# A nanobody against a Pseudomonadota surface antigen domain

The target is a surface antigen domain-containing protein from Pseudomonadota, possibly a single domain of it. Its binding site combines helices with neighbouring strands and loops, and the binder is a 114-residue nanobody.

Target sequence: MRAVEFATIAAIVMVSIAPSAYSQALGFMDYSPIAYYTTEDNRIADEAGLDALDNYADMTVRKWSNPATGASGTITPLETYSNEAGHTCRKARAIDRTTSPPLQGQFTFHLCKDPEKGWQFVKKK

Starting nanobody: QVQLVESGGGLVQAEGSLRLSCLVSGDISRTLIMGWYRQAPGKQREFVARIAFDGEINYADSVRGRFTISKDNSKKTLYLQMGSLQPEDTAVYYCRLQTFGSYWGQGTQVTVSS

Co-folded model of the target and the binder:
């Protein structure tokens, strides 16, 4: 059987996550800086995340850091829209960094604010 | 504050079964992933199974077909049913809940003898 030779393909950077593969696309977070956060790192990061979603304009960076551990990151709302139920939704980007081990990761999420449950992760609009 | 407590680990012979439980307390409204990870002595922690916020499930290749992840939202409990256990499954198993941060349980030891 002869192998079909594929032409060299120009690299196309596609930042798109299919809905059916969303959990698999999130799997790279298993090895991200977030996995190494201490309890205090988690509190600081969660506080920053909620603050960014509630109070920051699109394209405005919310920074956070924990000098005790060297962990740091940002959360940036990128787009604000409404879902079919009329709830406010936001696309956001998180950047996370640790120094021990020295890791960095970047993730993009969508969240909608449920009147009773607060901000909830959702699939793309 | 989120807390995770694993239980159900122990010593079992090869081809045996165990069911791990992870009780979650605190606010889980911003949960992206719930999952199980494991760390054998001298090795890096590795992924075992996860459930995403939308219900989609993934397994590591080494456990697919033998392990089943599930959850009970009313009990705030994550489960790992482990069947056909082998000595290489010996590890400390950790429950994880991912938000903007990442919360881990203390781990539960699973030991599989030949």
């Amino acid at each position: 059987m002869r192998a079909v030779e594929f032409a060299t393909i120009a690299a196309i950077v596609m930042v798109s996550i299919a809905p059916s593969a969303y959990s698999q696309a999130l799997g790279f977070m298993d090895y991200s800086p977030i996995a190494y956060y201490t309890t205090e790192d988690n509190r600081i990061a969660d506080e920053a995340g909620l603050d960014a979603l509630d109070n920051y304009a699109d394209m405005t960076v919310r920074k956070w850091s924990n000098p005790a551990t060297g962990a740091s990151g940002t959360i940036t709302p990128l787009e604000t829209y409404s879902n079919e139920a009329g709830h406010t939704c936001r696309k956001a980007r998180a950047i996370d960094r640790t120094t021990s081990p020295p890791l960095q990761g970047q993730f993009t999420f969508h969240l909608c604010k449920d009147p009773e449950k607060g901000w909830q992760f959702v699939k793309k609009k | 504050q989120v807390q995770l407590v694993e239980s159900g680990g122990g010593l079992v012979q090869a081809e045996g079964s165990l069911r791990l439980s992870c009780l979650v307390s605190g606010d889980i409204s911003r949960t992206l992933i719930m999952g199980w990870y494991r760390q054998a002595p001298g090795k890096q922690r590795e992924f075992v199974a996860r459930i995403a916020f939308d219900g989609e499930i993934n397994y590591a290749d080494s456990v697919r077909g033998r392990f089943t992840i599930s959850k009970d939202n009313s009990k705030k409990t994550l489960y790992l049913q482990m069947g056909s256990l082998q000595p290489e499954d010996t590890a400390v198993y950790y429950c994880r809940l991912q938000t903007f941060g990442s919360y881990w349980g203390q781990g539960t030891q699973v030991t599989v003898s030949s």

Residues are numbered sequentially along each chain, without an antibody numbering scheme. All structures are computed, as is every judgment of whether a mutation strengthens, weakens or preserves binding.

At the start, the binder's CDR1 lies against the target's Leu26, Met29, Leu50, Trp119 and Phe121. CDR2 reaches the target's Tyr22, Asp30 and Lys123, and CDR3 gathers around its Asn42 and Asp46. Each variant is built on and compared with the reference, the best design up to that point.

## Charged side chains in CDR1 and CDR2

In this model, D54K in CDR2 renders the binder far less sticky toward the target. The binder's Asp54 forms a salt bridge with the target's Lys123, and lysine would put like charges together there. Repulsion is plausible, but the variant yields no reliable pose to inspect.

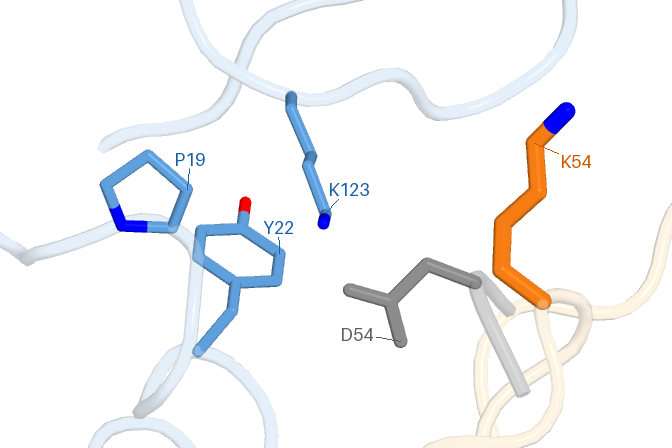
D54K laid onto the reference pose near the target's Tyr22 and Lys123, with the old side chain gray, the new one orange and target residues blue. The close-ups each come from a single predicted structure, whose polar contacts are dashed; the text counts only contacts that most of the models share.

R30K in CDR1: probably a wash for binding. The binder's Arg30 rests on the target's Leu50 and Trp119, while lysine keeps only Leu50. The binder's Phe47 and Arg50 also lose the target's Asp30, at no apparent cost. The reference stays.

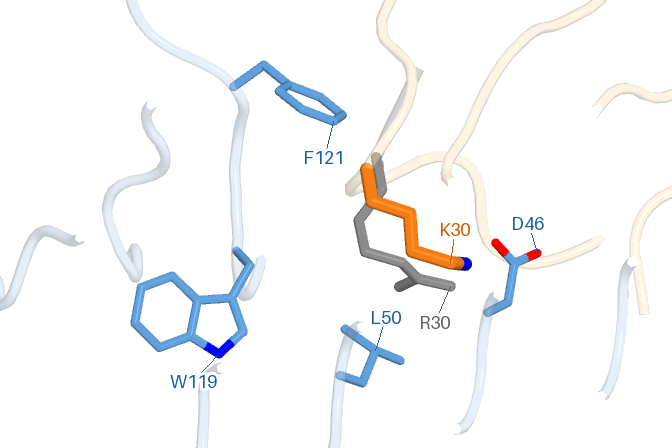
R30K with the target's Leu50, Trp119 and Phe121.

Let's talk about R50Y with D54Y, both in CDR2. The pair is predicted to hurt binding. The binder gives up its salt bridges to the target's Asp30 and Lys123, and the pose shifts. Its Tyr50 finds no lasting partner, although Tyr54 still leans on Lys123. This variant cannot divide the loss between the mutations.

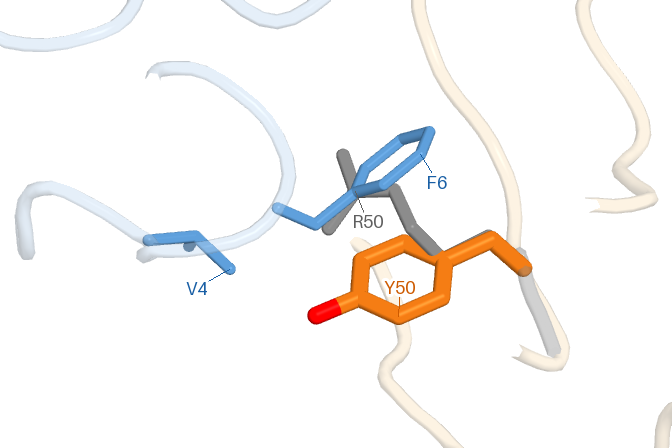
R50Y, with the old binder laid onto the new pose, and the target's Val4 and Phe6.

## CDR3 and its neighbours

Predicted binding after T31K in CDR1 and Y103K in CDR3 is weaker. Binder position 31 only grazes the target's Phe121 with either side chain. The binder's Tyr103 lies against the target's Asn42 and hydrogen-bonds to Asp46, whereas lysine offers just a salt bridge to Asp46. Losing the ring may matter, though the mutations are not separated.

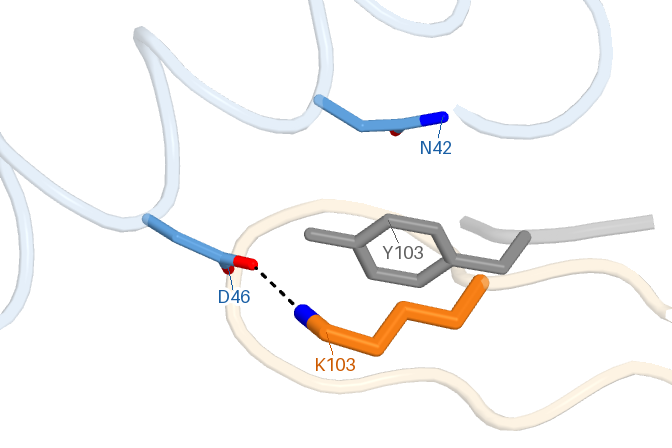
Y103K with the target's Asn42 and Asp46.

In this model, S102G in CDR3 renders the binder stickier, and the variant becomes the reference. Glycine gives up serine's contact with the target's Ile34 but keeps the backbone hydrogen bond to Asn42. The binder's Gln44 and Arg96 gain hydrogen bonds to the target's Tyr36 and Asn42, respectively, while its Tyr103 loses the one to Asp46. Having no side chain may let the loop settle more comfortably.

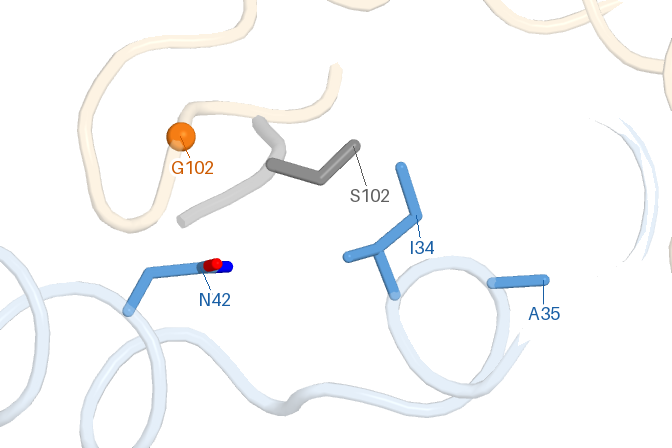
S102G with the target's Ile34, Ala35 and Asn42.

## Around the target's Tyr22 and Met29

R50F with A52V in CDR2: probably a wash, so neither is kept. The binder's Arg50 touches the target's Leu26 and forms a salt bridge with Asp30. Phenylalanine instead meets the target's Met29, as do the binder's Tyr37 and Phe47, so nonpolar contact may offset the lost charge pair. At binder position 52, alanine brushes the target's Tyr22 and Leu26, and valine makes no consistent contact.

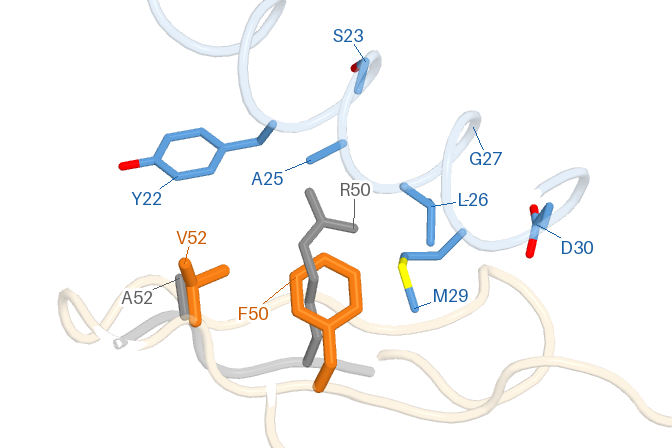
R50F and A52V with the target's Tyr22, Leu26, Met29 and Asp30.

Let's talk about D54Y on its own. It is predicted to hurt binding badly. In this reference, the binder's Asp54 hydrogen-bonds to the target's Tyr22 and sits against Lys123. Tyrosine touches both and adds Leu26, but loses the hydrogen bond. Together with the lysine result, this suggests a need for a short acidic side chain.

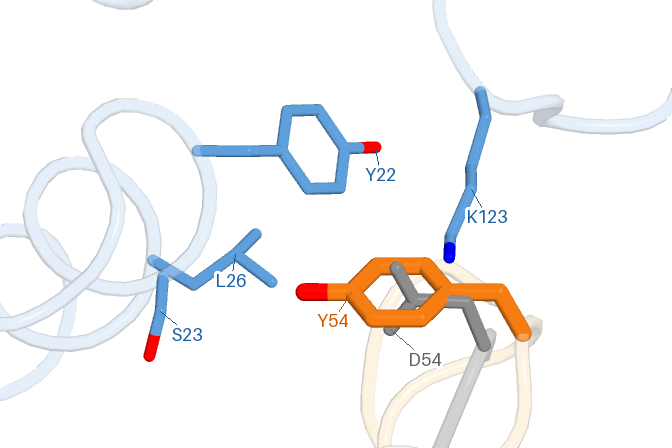
D54Y with the target's Tyr22, Leu26 and Lys123.

Predicted binding after Q98E in CDR3 is about the same. The binder's Gln98 rests on the target's Met29 and Ile34, which glutamate only skims. The pose shifts, and gains such as the binder's Leu32 reaching the target's Phe109 may balance the losses. The reference keeps glutamine.

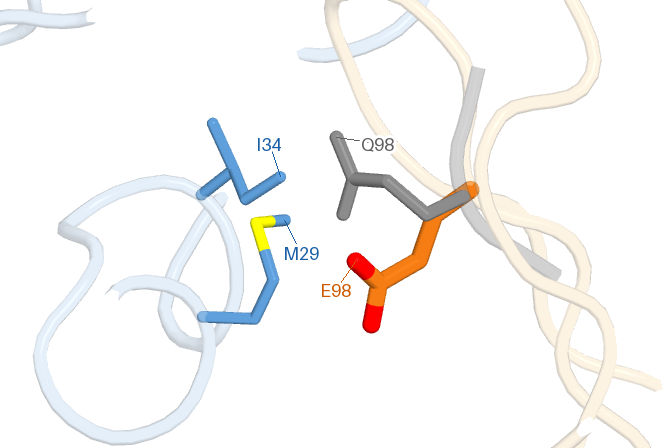
Q98E with the target's Met29 and Ile34.

## The surface around the target's Phe121

In this model, R30V in CDR1 renders the binder stickier, and it is carried forward alongside S102G. Where arginine lies on the target's Leu50 and Trp119, valine nestles against Leu111, Trp119 and Phe121. The pose shifts, and the binder's Ser29 now touches the target's Leu50 and hydrogen-bonds to Asp46. A compact hydrophobic group seems to suit this patch better than a long charged one.

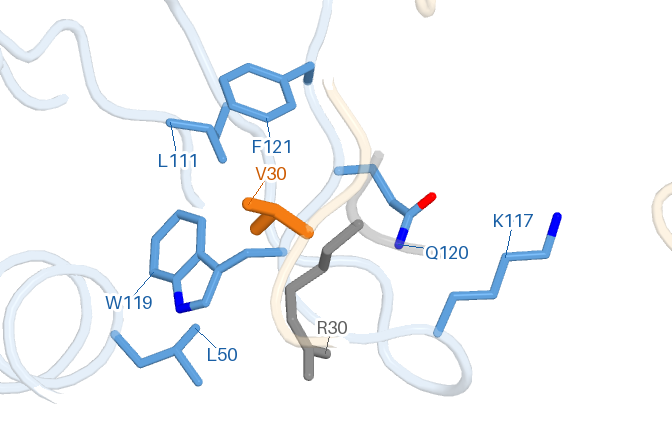
R30V with the target's Leu50, Leu111, Trp119 and Phe121.

F53H in CDR2 with Q98E in CDR3: probably a large impairment. The binder's Phe53 spans the target's Phe121, Val122 and Lys123, but the more polar histidine holds only Phe121. Its Glu98 loses the target's Met29, the pose moves, and its Asp54 loses the salt bridge to Lys123. The earlier tolerance of Q98E casts suspicion on F53H, although that was on a different reference.

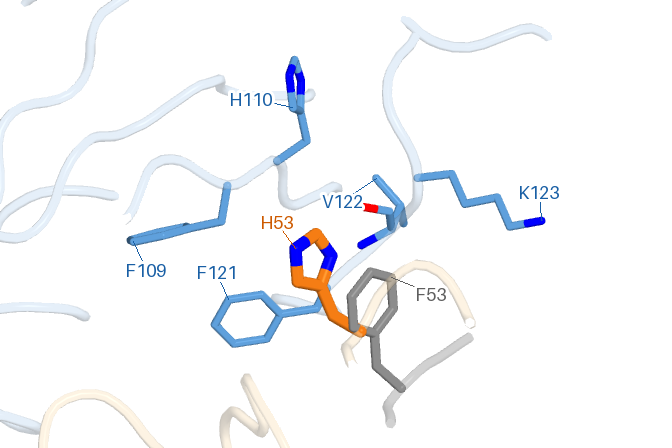
F53H with the target's Phe121, Val122 and Lys123.

Let's talk about F100L in CDR3. It is expected to hurt binding. The binder's Phe100 contacts the target's Ala45, Asp46, Gly49, Leu53, Ile75 and Phe109. Leucine keeps the backbone hydrogen bond to Asp46 and picks up Leu50 and Phe121, but no longer reaches Ala45 or Ile75, and the pose shifts. The broad ring probably fills this pocket better.

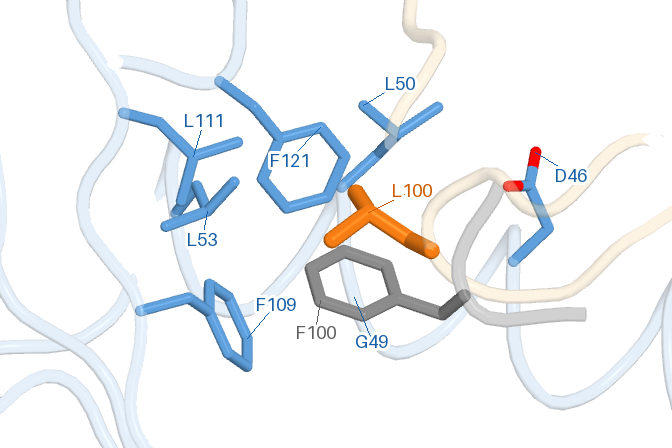
F100L with the target's Gly49, Leu50, Leu53, Phe109 and Phe121.

Predicted binding after V30F in CDR1 is weaker. Phenylalanine keeps the target's Phe121 but trades valine's Leu111 and Trp119 for Asp46 and Leu50. The binder's Ser29 loses those same two residues, so the larger ring may be crowding out its neighbour.

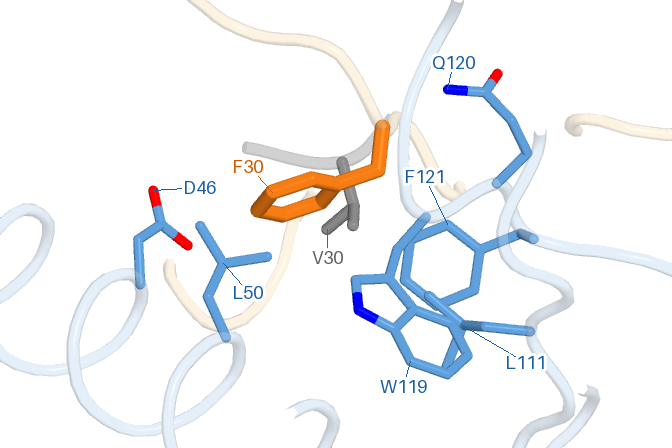
V30F with the target's Asp46, Leu50, Leu111, Trp119 and Phe121.

## CDR1 and CDR3 near the target's Asp46

In this model, S29V in CDR1 with G102I in CDR3 renders the binder less sticky. Valine lacks the hydroxyl that serine offers the target's Asp46, and merely brushes Trp119. Isoleucine keeps the backbone hydrogen bond to the target's Asn42 and adds contact with Ile34 and Ala35. The lost hydrogen bond, the added bulk or both could be responsible.

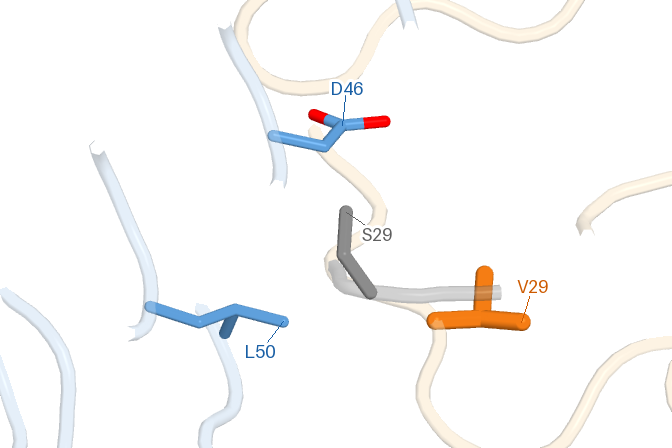
S29V with the target's Asp46 and Leu50.

V30T in CDR1: a probable impairment. Threonine is close to valine in shape but polar. It hydrogen-bonds to the backbone of the target's Trp119 and stays on Phe121, yet loses valine's nonpolar contact with Leu111 and Trp119. The binder's Ser29 also leaves the target's Asp46. This patch appears to select for hydrophobicity as well as size.

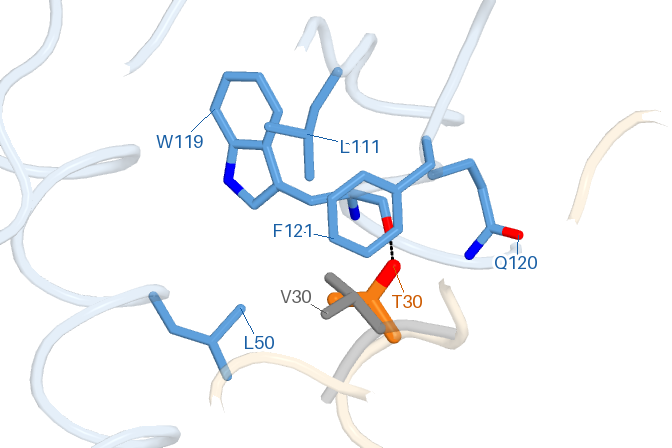
V30T with the target's Leu111, Trp119 and Phe121.

Let's talk about Y103R in CDR3. It is predicted to hurt binding severely. Arginine forms a salt bridge with the target's Asp46 in place of tyrosine's hydrogen bond, and loses the contact with Asn42. The pose shifts, and the binder's Ser29 leaves the target's Asp46 and Leu50. As the variant with lysine hinted, a charge pair seems a poor substitute for this ring.

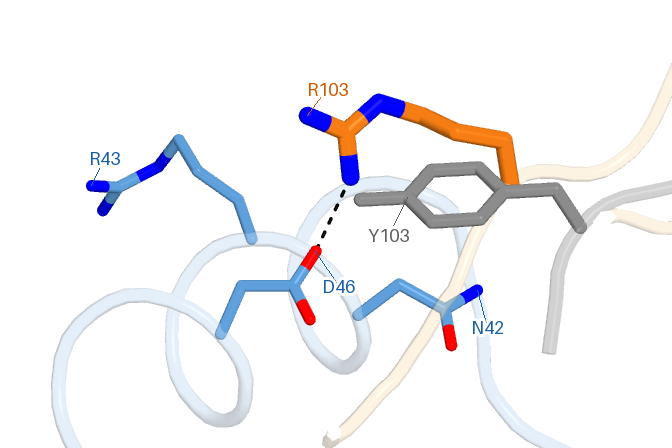
Y103R with the target's Asn42, Arg43 and Asp46.

## Along the target's helices

Predicted binding after I33S in CDR1 and A52M in CDR2 is stronger, and both enter the reference. Serine gives up isoleucine's contact with the target's Met29. Methionine reaches the target's Leu26, where alanine has no stable partner, and the binder's Phe53 gains the target's Tyr22. The long, flexible side chain may fill a gap, but neither mutation is tested alone.

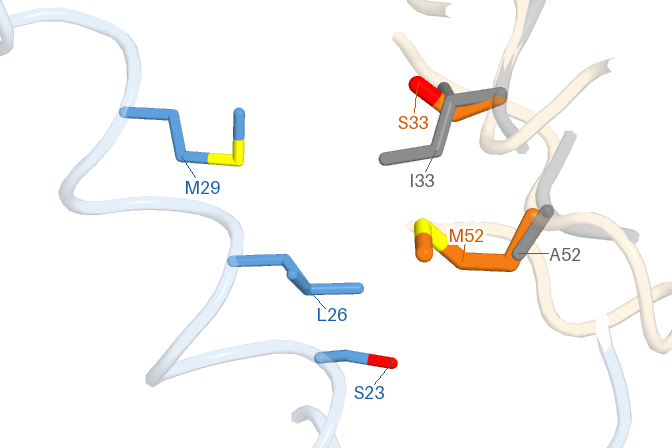
A52M and I33S with the target's Ser23, Leu26 and Met29.

In this model, E56Y in CDR2 with G101V in CDR3 renders the binder less sticky. Both replace glancing contacts with closer ones: tyrosine on the target's Tyr22, and valine on its Ile34, Tyr37, Asn42 and Ala45. However, the binder's Met52 and Phe53 lose the target's Leu26 and Tyr22, and its Trp104 loses a hydrogen bond to the target's Ala35 backbone. Added bulk at either position may displace more useful contacts.

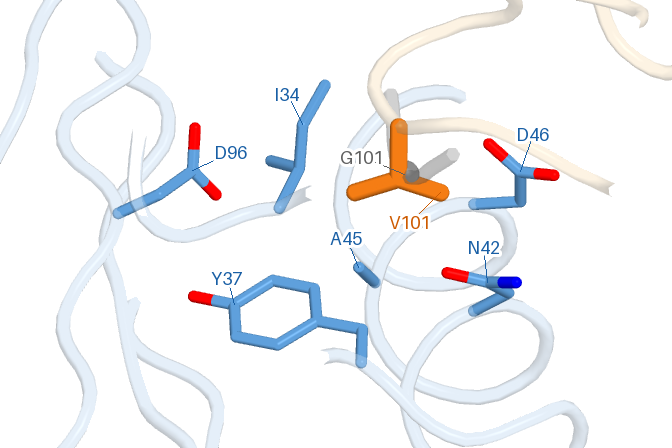
G101V with the target's Ile34, Tyr37, Asn42 and Ala45.

## What the target wants from a binder

The best design carries R30V, I33S, A52M and S102G. It has a confidently modelled interface and is predicted to bind far better than the start.

Final nanobody: QVQLVESGGGLVQAEGSLRLSCLVSGDISVTLSMGWYRQAPGKQREFVARIMFDGEINYADSVRGRFTISKDNSKKTLYLQMGSLQPEDTAVYYCRLQTFGGYWGQGTQVTVSS

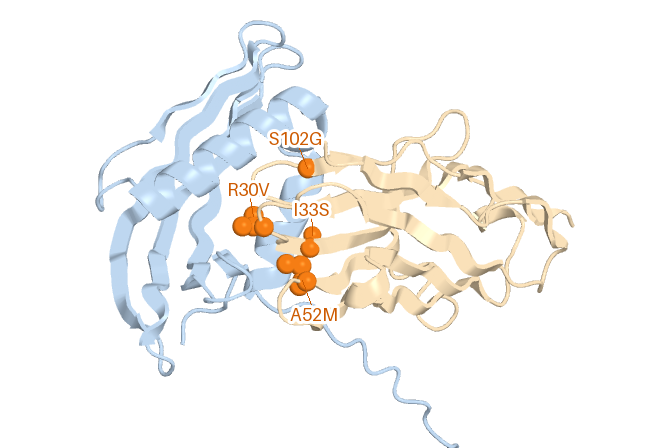
The whole final complex, with the target pale blue, the binder pale orange and the side chains that differ from the start as orange spheres.

The predictions favor hydrophobic side chains sized to their sites. On the binder, that means compact Val30 against the target's Trp119 and Phe121, and aromatic Phe100 against its Gly49, Leu53 and Phe109. The binder's Leu32 and Phe53 also cover the target's Phe121, while Met52, favored together with Ser33, meets the target's Leu26.

Among polar contacts, the predictions favor the binder's acidic Asp54 beside the target's Lys123, and its Tyr103 against the target's Asn42 and Asp46. Hydrogen bonds from the binder's Ser29, Thr99 and Phe100 backbone also converge on that aspartate. Glycine is preferred at binder position 102, where the backbone bonds to the target's Asn42. Positions 50 and 98 look more tolerant in some backgrounds.

The predictions argue against lysine or tyrosine at binder position 54, positive charge at 103, leucine at 100, and bulky or polar replacements for Val30. Histidine at 53 and added bulk at 29, 56, 101 or 102 are also suspect, though seen only in paired mutations. A new salt bridge or extra contact does not by itself improve predicted binding, especially when neighbouring residues lose their hold.